The surface of urease accessory protein UreF that this binder covered was built mostly from helices, with aliphatic and aromatic side chains lying among polar ones and a few loop residues alongside. The binder was a 63-residue minibinder with three helices. All structures and binding outcomes described here were computed predictions, and none was measured experimentally.

Target sequence: MQIHDSAFPIGSYTHSYGMETYIQADLIRTKDQLIEFCQGYLFHNLVHGDAILIQEAFHAAKDRDLARLTELDELCGAMKLAKESKEASVNVGKQFVRTVTPLMECPFLLQWKEKIEREEVKGHYAVLYGIYCEALGVNVFHAVMTFMYASISGLVQNAVRAVPFGQNTGVQALNELLISVEEAAQTVMSLTMDDLTNNALGIELASMKHEFLYSRLFIS

Starting binder: MSFYDKLLELLSKEDYTADDLVDLFADYIESGNPDDDEYEVFIALSIFFLSLIKKAREDDDDN

Each variant was made from, and compared with, the best design so far, called the template. Edits always name binder residues, and their contact partners belong to the target. Because edits came in groups, an outcome belonged to the whole group.

The first variant combined E30S, I47Y and R57M. On helix 2, E30 had hydrogen-bonded to the backbone of target N168. On helix 3, I47 had rested against target V100 and L103, while R57 grazed L136, G137 and V138. The variant was predicted to bind far less tightly than the template. It could not be placed reliably on the target, so any explanation is tentative, but tyrosine may have been too large and polar for that aliphatic patch.

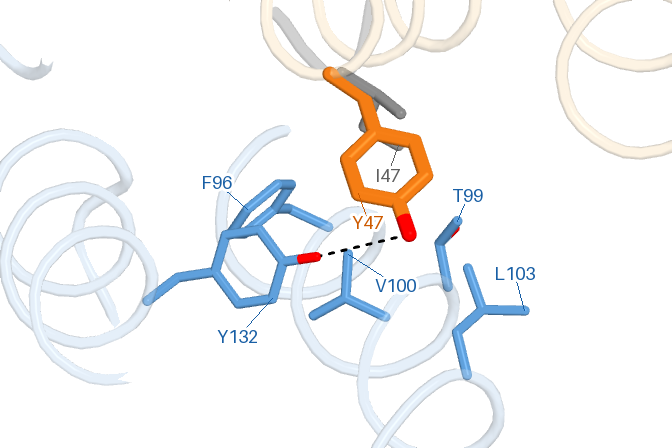
I47Y is shown with the old side chain gray, the new one orange, and target residues including V100, L103 and Y132 blue. Each close-up shows one of several predicted models, with close polar atoms joined by dashes; the text counts only contacts that most of the models share.

Next came Y28S, I43L and L50K. Y28 had met target Q157, I43 had nestled among V92, Q95, F96 and T99, and L50 had sat among Y129, Y132, C133, L136 and T146. The predicted advantage went to the template by a wide margin. No dependable binding geometry emerged. A likely cause was the cost of burying a charged lysine in a largely hydrophobic pocket.

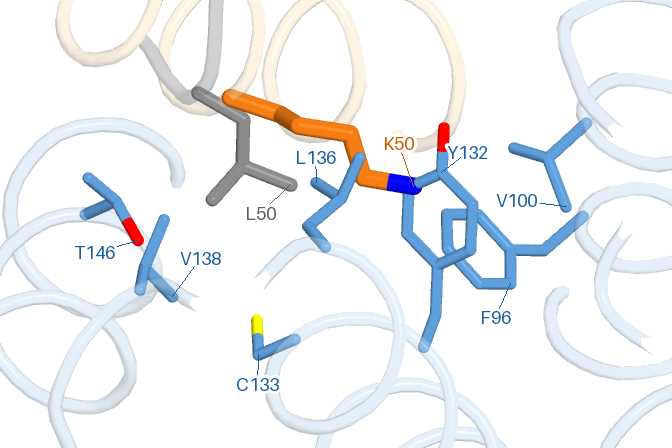
L50K is shown near target Y132, C133 and L136, with the variant laid onto the template's pose.

Another variant carried E30D, D37N and I53V. E30 had touched target N168 and V171, the loop residue D37 had brushed Q95, and I53 on helix 3 had leaned on H142. This variant was expected to bind about as well as the template. V53 still reached target H142, while D30 and N37 had no lasting partners, suggesting that the glutamate's contacts were dispensable here.

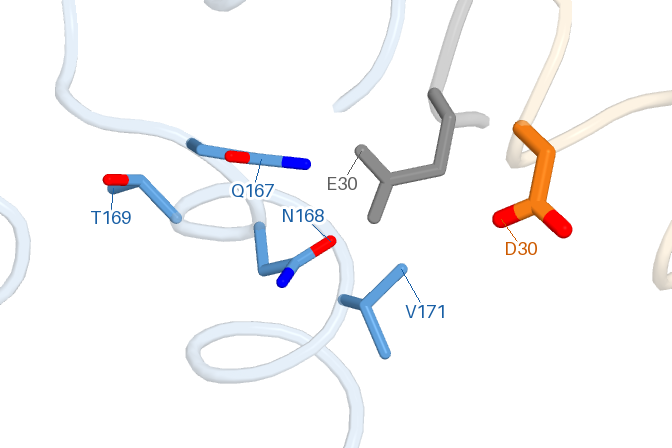
E30D is shown beside target N168, T169 and V171.

E30D was then combined with L8F and I53L. L8 on helix 1 had lain against target T99 and L103, E30 against N168 and V171, and I53 against H142. The modelled variant associated about as readily as the template. F8 kept the same partners, D30 hydrogen-bonded to the backbone of target G170 and V171, and L53 added V138. New hydrogen bonds may bring little when they merely replace bonds to water.

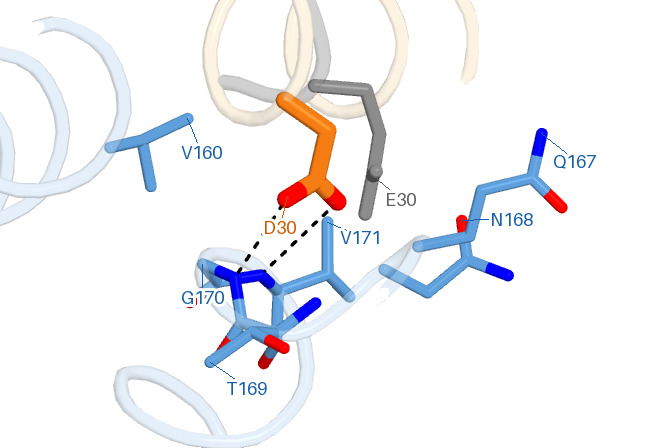
E30D is shown beside target N168, G170 and V171.

The next edits were I29F, F42A and I47L. I29 on helix 2 had touched target S153, G170 and V171. On helix 3, F42 had sat among target Y13, Y125, F147, A150 and S151, and I47 against V100 and L103. With these edits included, the binder was predicted to outbind the template, and all three were carried forward.

F29 spanned target V156, G170, V171 and L174, L47 met V100 and Y132, and A42 kept only Y13. Binder L11 also gained contact with target L103. The ring at 29 probably covered the hydrophobic surface more fully. Removing the ring at 42 may have eased crowding, or its cost may simply have been outweighed.

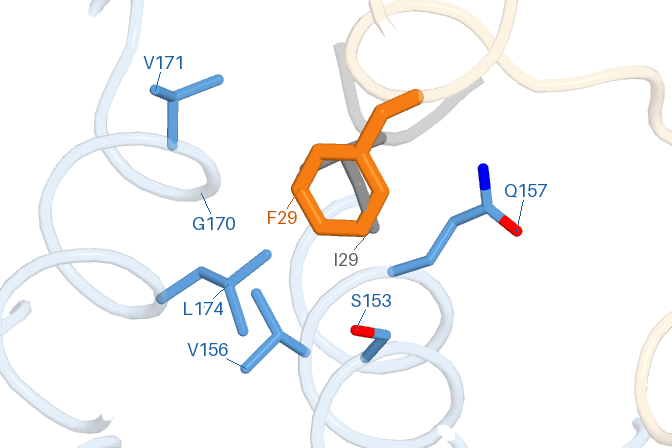
I29F is shown among target V156, G170, V171 and L174.

On this template came L8I, F29I and Y39E. L8 had contacted target T99 and L103, F29 the patch around V156, and Y39 on helix 3 had covered A88, N91 and V92. The computed consequence for complex formation was a loss. I8 only skimmed its partners, I29 traded target V156 for S153, and E39 lost A88. Thinner hydrophobic packing across these sites was a plausible reason.

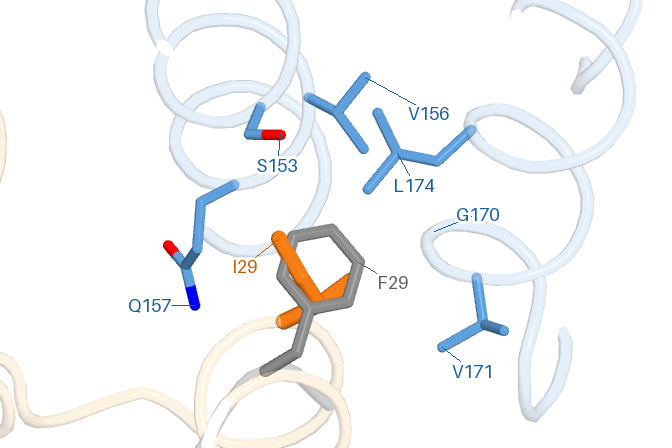
F29I is shown near target S153, V156 and L174.

Y4Q, F25Y, P34Y and L50Y followed. Y4 on helix 1 had hydrogen-bonded to target T99, F25 on helix 2 had touched L174, the loop residue P34 had grazed R161, and L50 had filled the pocket by Y129. The variant was predicted to bind much less tightly than the template. Y25 gained a hydrogen bond to target S153 and Y34 reached Q157 and R161, but Q4 lost the bond to T99, and Y50 lost Y129 and T146. Tyrosine perhaps could not settle into the leucine's pocket.

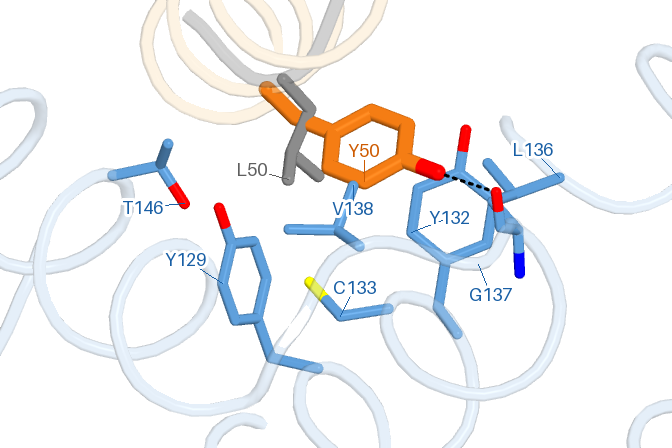
L50Y is shown among target Y129, Y132, L136 and V138.

Another variant joined Y4K, F29I, Y39E and E40D. Y4 had bonded to target T99, F29 had covered V156 and its neighbours, Y39 had lain across A88, N91 and V92, and E40 had brushed Q95. In predicted binding, the template had the advantage. K4 preserved the hydrogen bond, but I29 and E39 again gave up target V156 and A88, and D40 had no regular partner. The recurrence cast suspicion on F29I and Y39E without separating them.

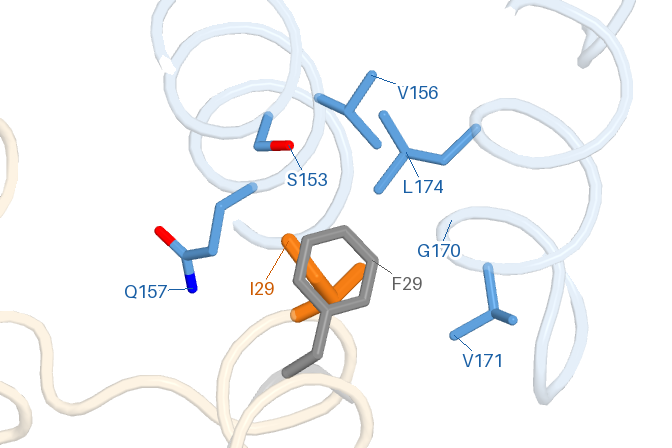
F29I is shown beside target V156, G170 and V171.

Then came F25I, E40K and V41E. F25 had rested on target L174, E40 had skimmed Q95, and V41 on helix 3 had lacked a consistent partner. This variant was expected to bind far more weakly than the template. I25 lost target L174, K40 and E41 made only glancing contacts, and binder L11 left target L103. These small changes did not fully explain so large a drop, and the binder's own packing may have suffered.

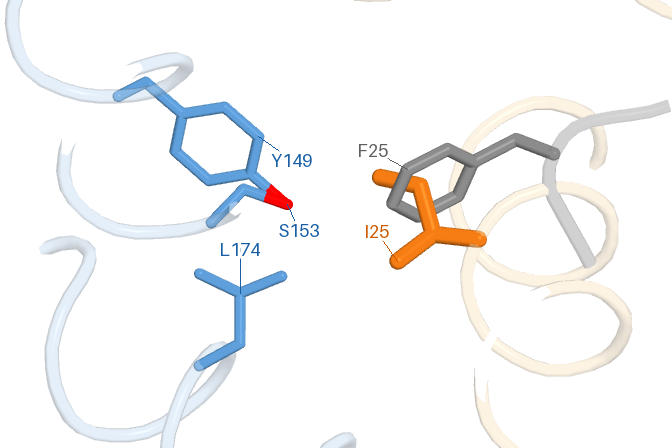
F25I is shown near target Y149, S153 and L174.

Y4K, Y28F, E30I and E38P were tried together. Y4 had bonded to target T99, Y28 had leaned on Q157, E30 had no stable contact in this template, and E38 had grazed Y13. The modelled variant associated less readily than the template. K4 and F28 kept their partners and P38 met target P9, although binder L11 again lost target L103. The contacts offered no clear cause.

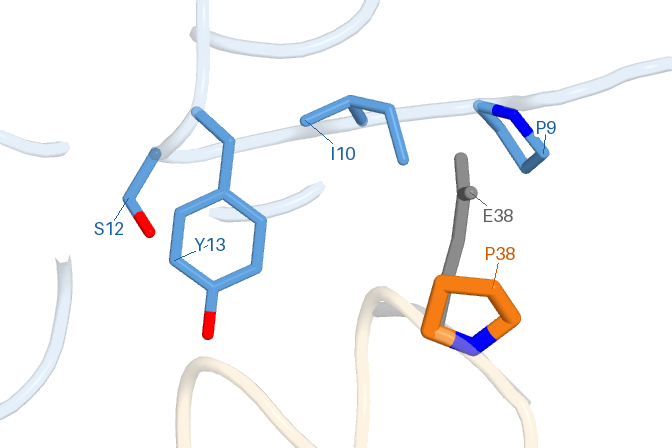
E38P is shown beside target P9, I10 and Y13.

The next set, S46N, L47I and K54A, lay wholly on helix 3. S46 had hydrogen-bonded to target Y125 and touched Y129, L47 had met V100 and Y132, and K54 had lain along L136. With these edits, the binder was predicted to fall far behind the template. It shifted on the target, leaving N46 and A54 without regular partners and I47 against target Y129 and A150. Even asparagine may have been too large for the serine's place.

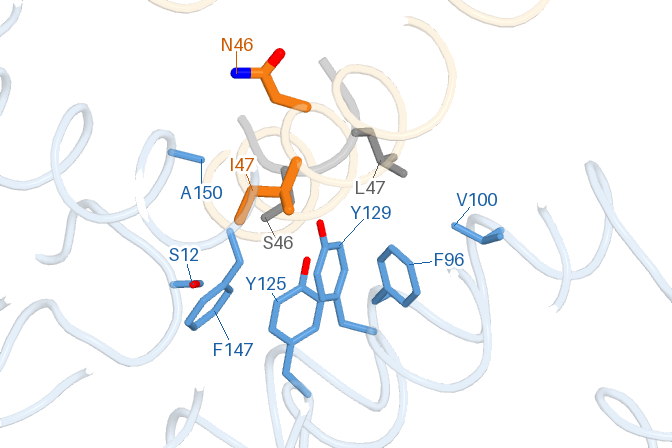
L47I and S46N are shown near target V100, Y125, Y129 and A150.

Y4K and E40D returned with F29K and Y39G. Y4 had engaged target T99, E40 had brushed Q95, and the rings of F29 and Y39 had covered the patches around V156 and V92. The computed effect on complex formation was a large loss. K4 kept its bond, but K29 found no steady partner and G39 merely grazed target G11 and Q95. The earlier variant with Y4K and E40D had lost less with I29 and E39, which pointed to the further loss of packing at one or both positions.

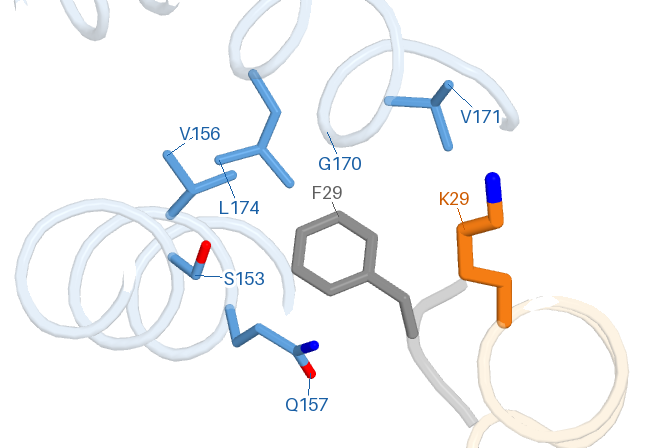
F29K is shown near target V156, G170 and L174.

E40Q, L45V and S46Y came next, all on helix 3. E40 had skimmed target Q95, L45 had touched A150 and S153, and S46 had bonded to Y125. The variant was predicted to bind far less tightly than the template. Its position on the target was uncertain. A tyrosine at 46 probably crowded the target's own tyrosines, though the shorter valine at 45 could also have contributed.

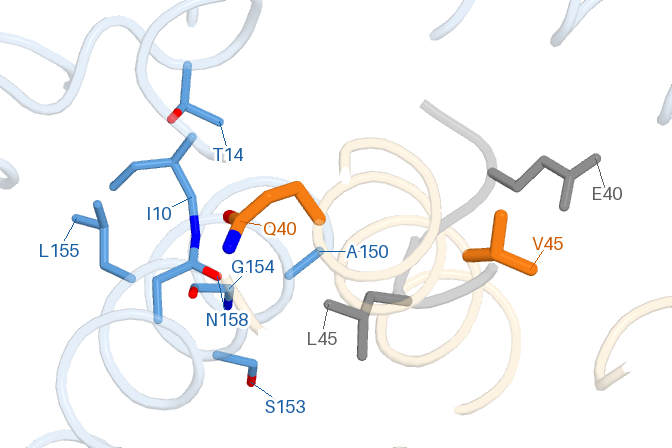
L45V and E40Q are shown with target A150, S153 and G154, the variant being laid onto the template's pose.

A further variant held Y39M, E40D and S46H. Y39 had covered target A88, N91 and V92, E40 had grazed Q95, and S46 had sat by Y125 and Y129. The predicted advantage lay heavily with the template. Yet M39 met target N91, V92 and Q95, and H46 kept the bond to Y125 while adding I10, F147 and A150. Binder L45 lost target S153, so the histidine may have propped the helix away. Extra contacts can reflect crowding.

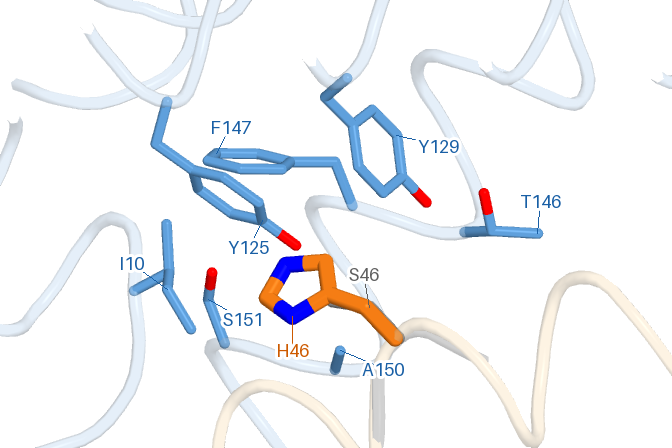
S46H is shown among target Y125, Y129, F147 and A150.

Y4N, E40G and I53H replaced residues that had, respectively, bonded to target T99, brushed Q95 and leaned on H142. This variant was expected to bind less tightly than the template. H53 touched target V138 and H142, but N4 no longer held T99. That lost anchor could have mattered, as could glycine's tendency to loosen a helix.

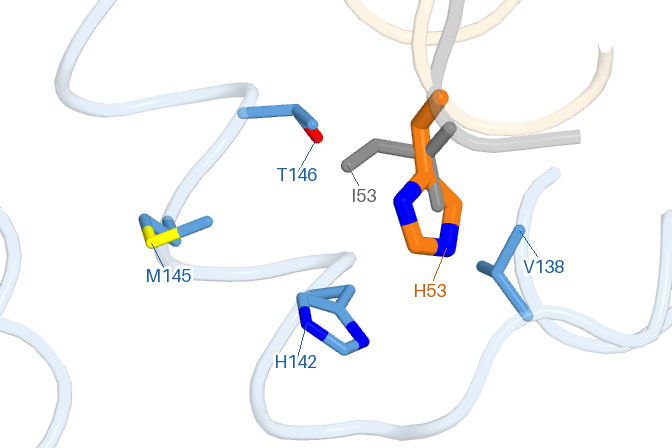
I53H is shown beside target V138 and H142.

Y28Q, V41Y and I43Y were then introduced. Y28 had rested on target Q157, V41 had no regular partner, and I43 had fitted among V92, Q95, F96 and T99. The modelled variant associated far less readily than the template. No trustworthy arrangement of the complex was found. Overfilling the site at 43 was one reasonable explanation, although losing the ring at 28 was another.

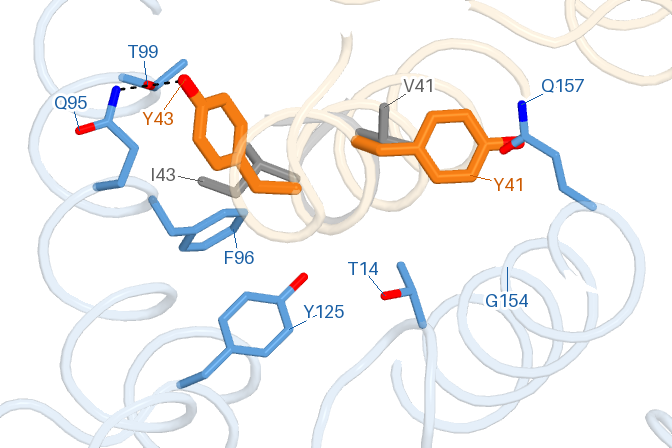
I43Y and V41Y are shown with target Q95, F96, T99 and Q157.

The next variant combined A26L, E38P, Y39I and L45F. A26 on helix 2 had made no lasting contact, E38 had grazed target Y13, Y39 had covered A88, N91 and V92, and L45 had touched A150 and S153. With these edits included, the binder was predicted to outbind the template, and it became the new template.

L26 reached target V171, I39 met N91, V92 and Q95, and F45 extended from A150 and S153 across G154 and Q157. P38 had no steady partner, but proline is often tolerated near the start of a helix. Binder Y4 and E30 gained hydrogen bonds to target Q95 and the G170 backbone, respectively. Broader nonpolar coverage probably helped, since a target glycine leaves room for a ring to lie close.

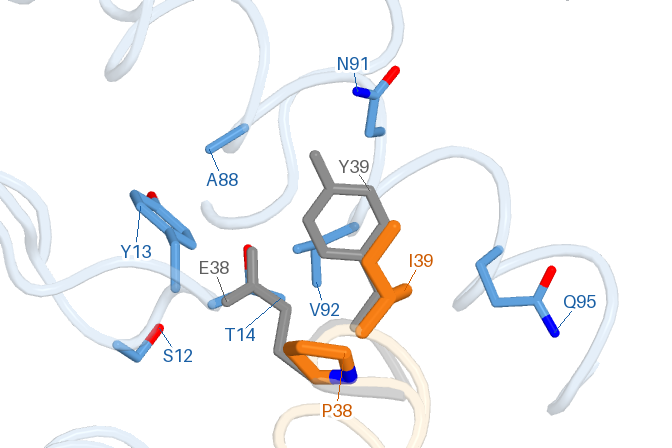
Y39I and E38P are shown near target Y13, N91, V92 and Q95.

F29H, E30L and I39V were made on that template. F29 had contacted target S153, V156, Q157, G170 and L174, E30 had bonded to the backbone of G170 and V171, and I39 had met N91, V92 and Q95. The computed consequence for complex formation was a large loss. H29 and L30 made only faint contacts, and V39 lost target N91. Histidine was probably too polar for the patch, and leucine's side chain could not accept the glutamate's hydrogen bonds.

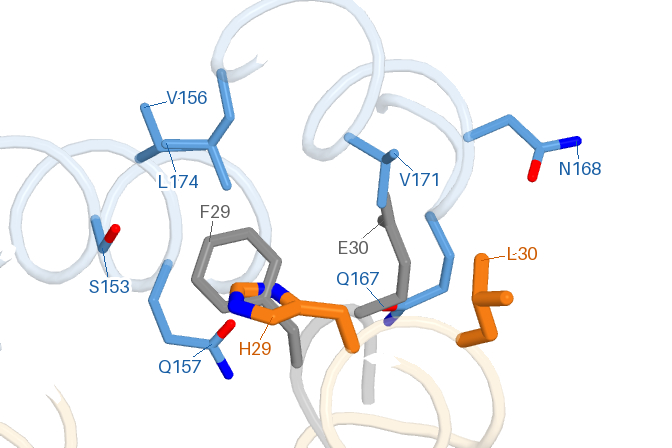
F29H and E30L are shown near target Q157, N168, V171 and L174.

The best design overall therefore carried A26L, I29F, E38P, Y39I, F42A, L45F and I47L. It was predicted to bind far better than the starting binder, with a confidently modelled interface.

Final binder: MSFYDKLLELLSKEDYTADDLVDLFLDYFESGNPDDDPIEVAIAFSLFFLSLIKKAREDDDDN

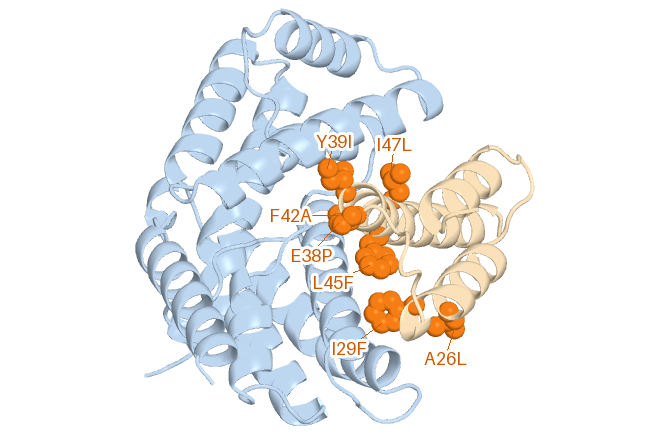
The whole final complex is shown with the target pale blue, the binder pale orange, and side chains that differ from the start as orange spheres.

The predictions favored a largely hydrophobic face on binder helix 3, with each side chain sized to its site. Aliphatic residues at 39, 43, 47 and 50 followed the target surface from V92 and F96 past V100 to the pocket at Y129 and L136. Phenylalanines at 45 and 49 covered the target helix around A150, and a small serine at 46 bonded to target Y125. On helix 2, the favored design set F25, L26 and F29 against the target patch of V156, G170, V171 and L174, with E30 bonding to the nearby backbone. On helix 1, Y4 and L8 held the region around target T99.

The predictions disfavored variants with larger residues at binder position 46, tyrosine at 43, 47 or 50, a charge at 29, 39 or 50, or replacements for the phenylalanines at 25 and 29. Conservative changes at 30 and 53 were tolerated in the starting design, and a ring at 42 was not required. These preferences were inferred from grouped edits, but together they favored broad nonpolar coverage of the open patches and modest side chains in the pockets.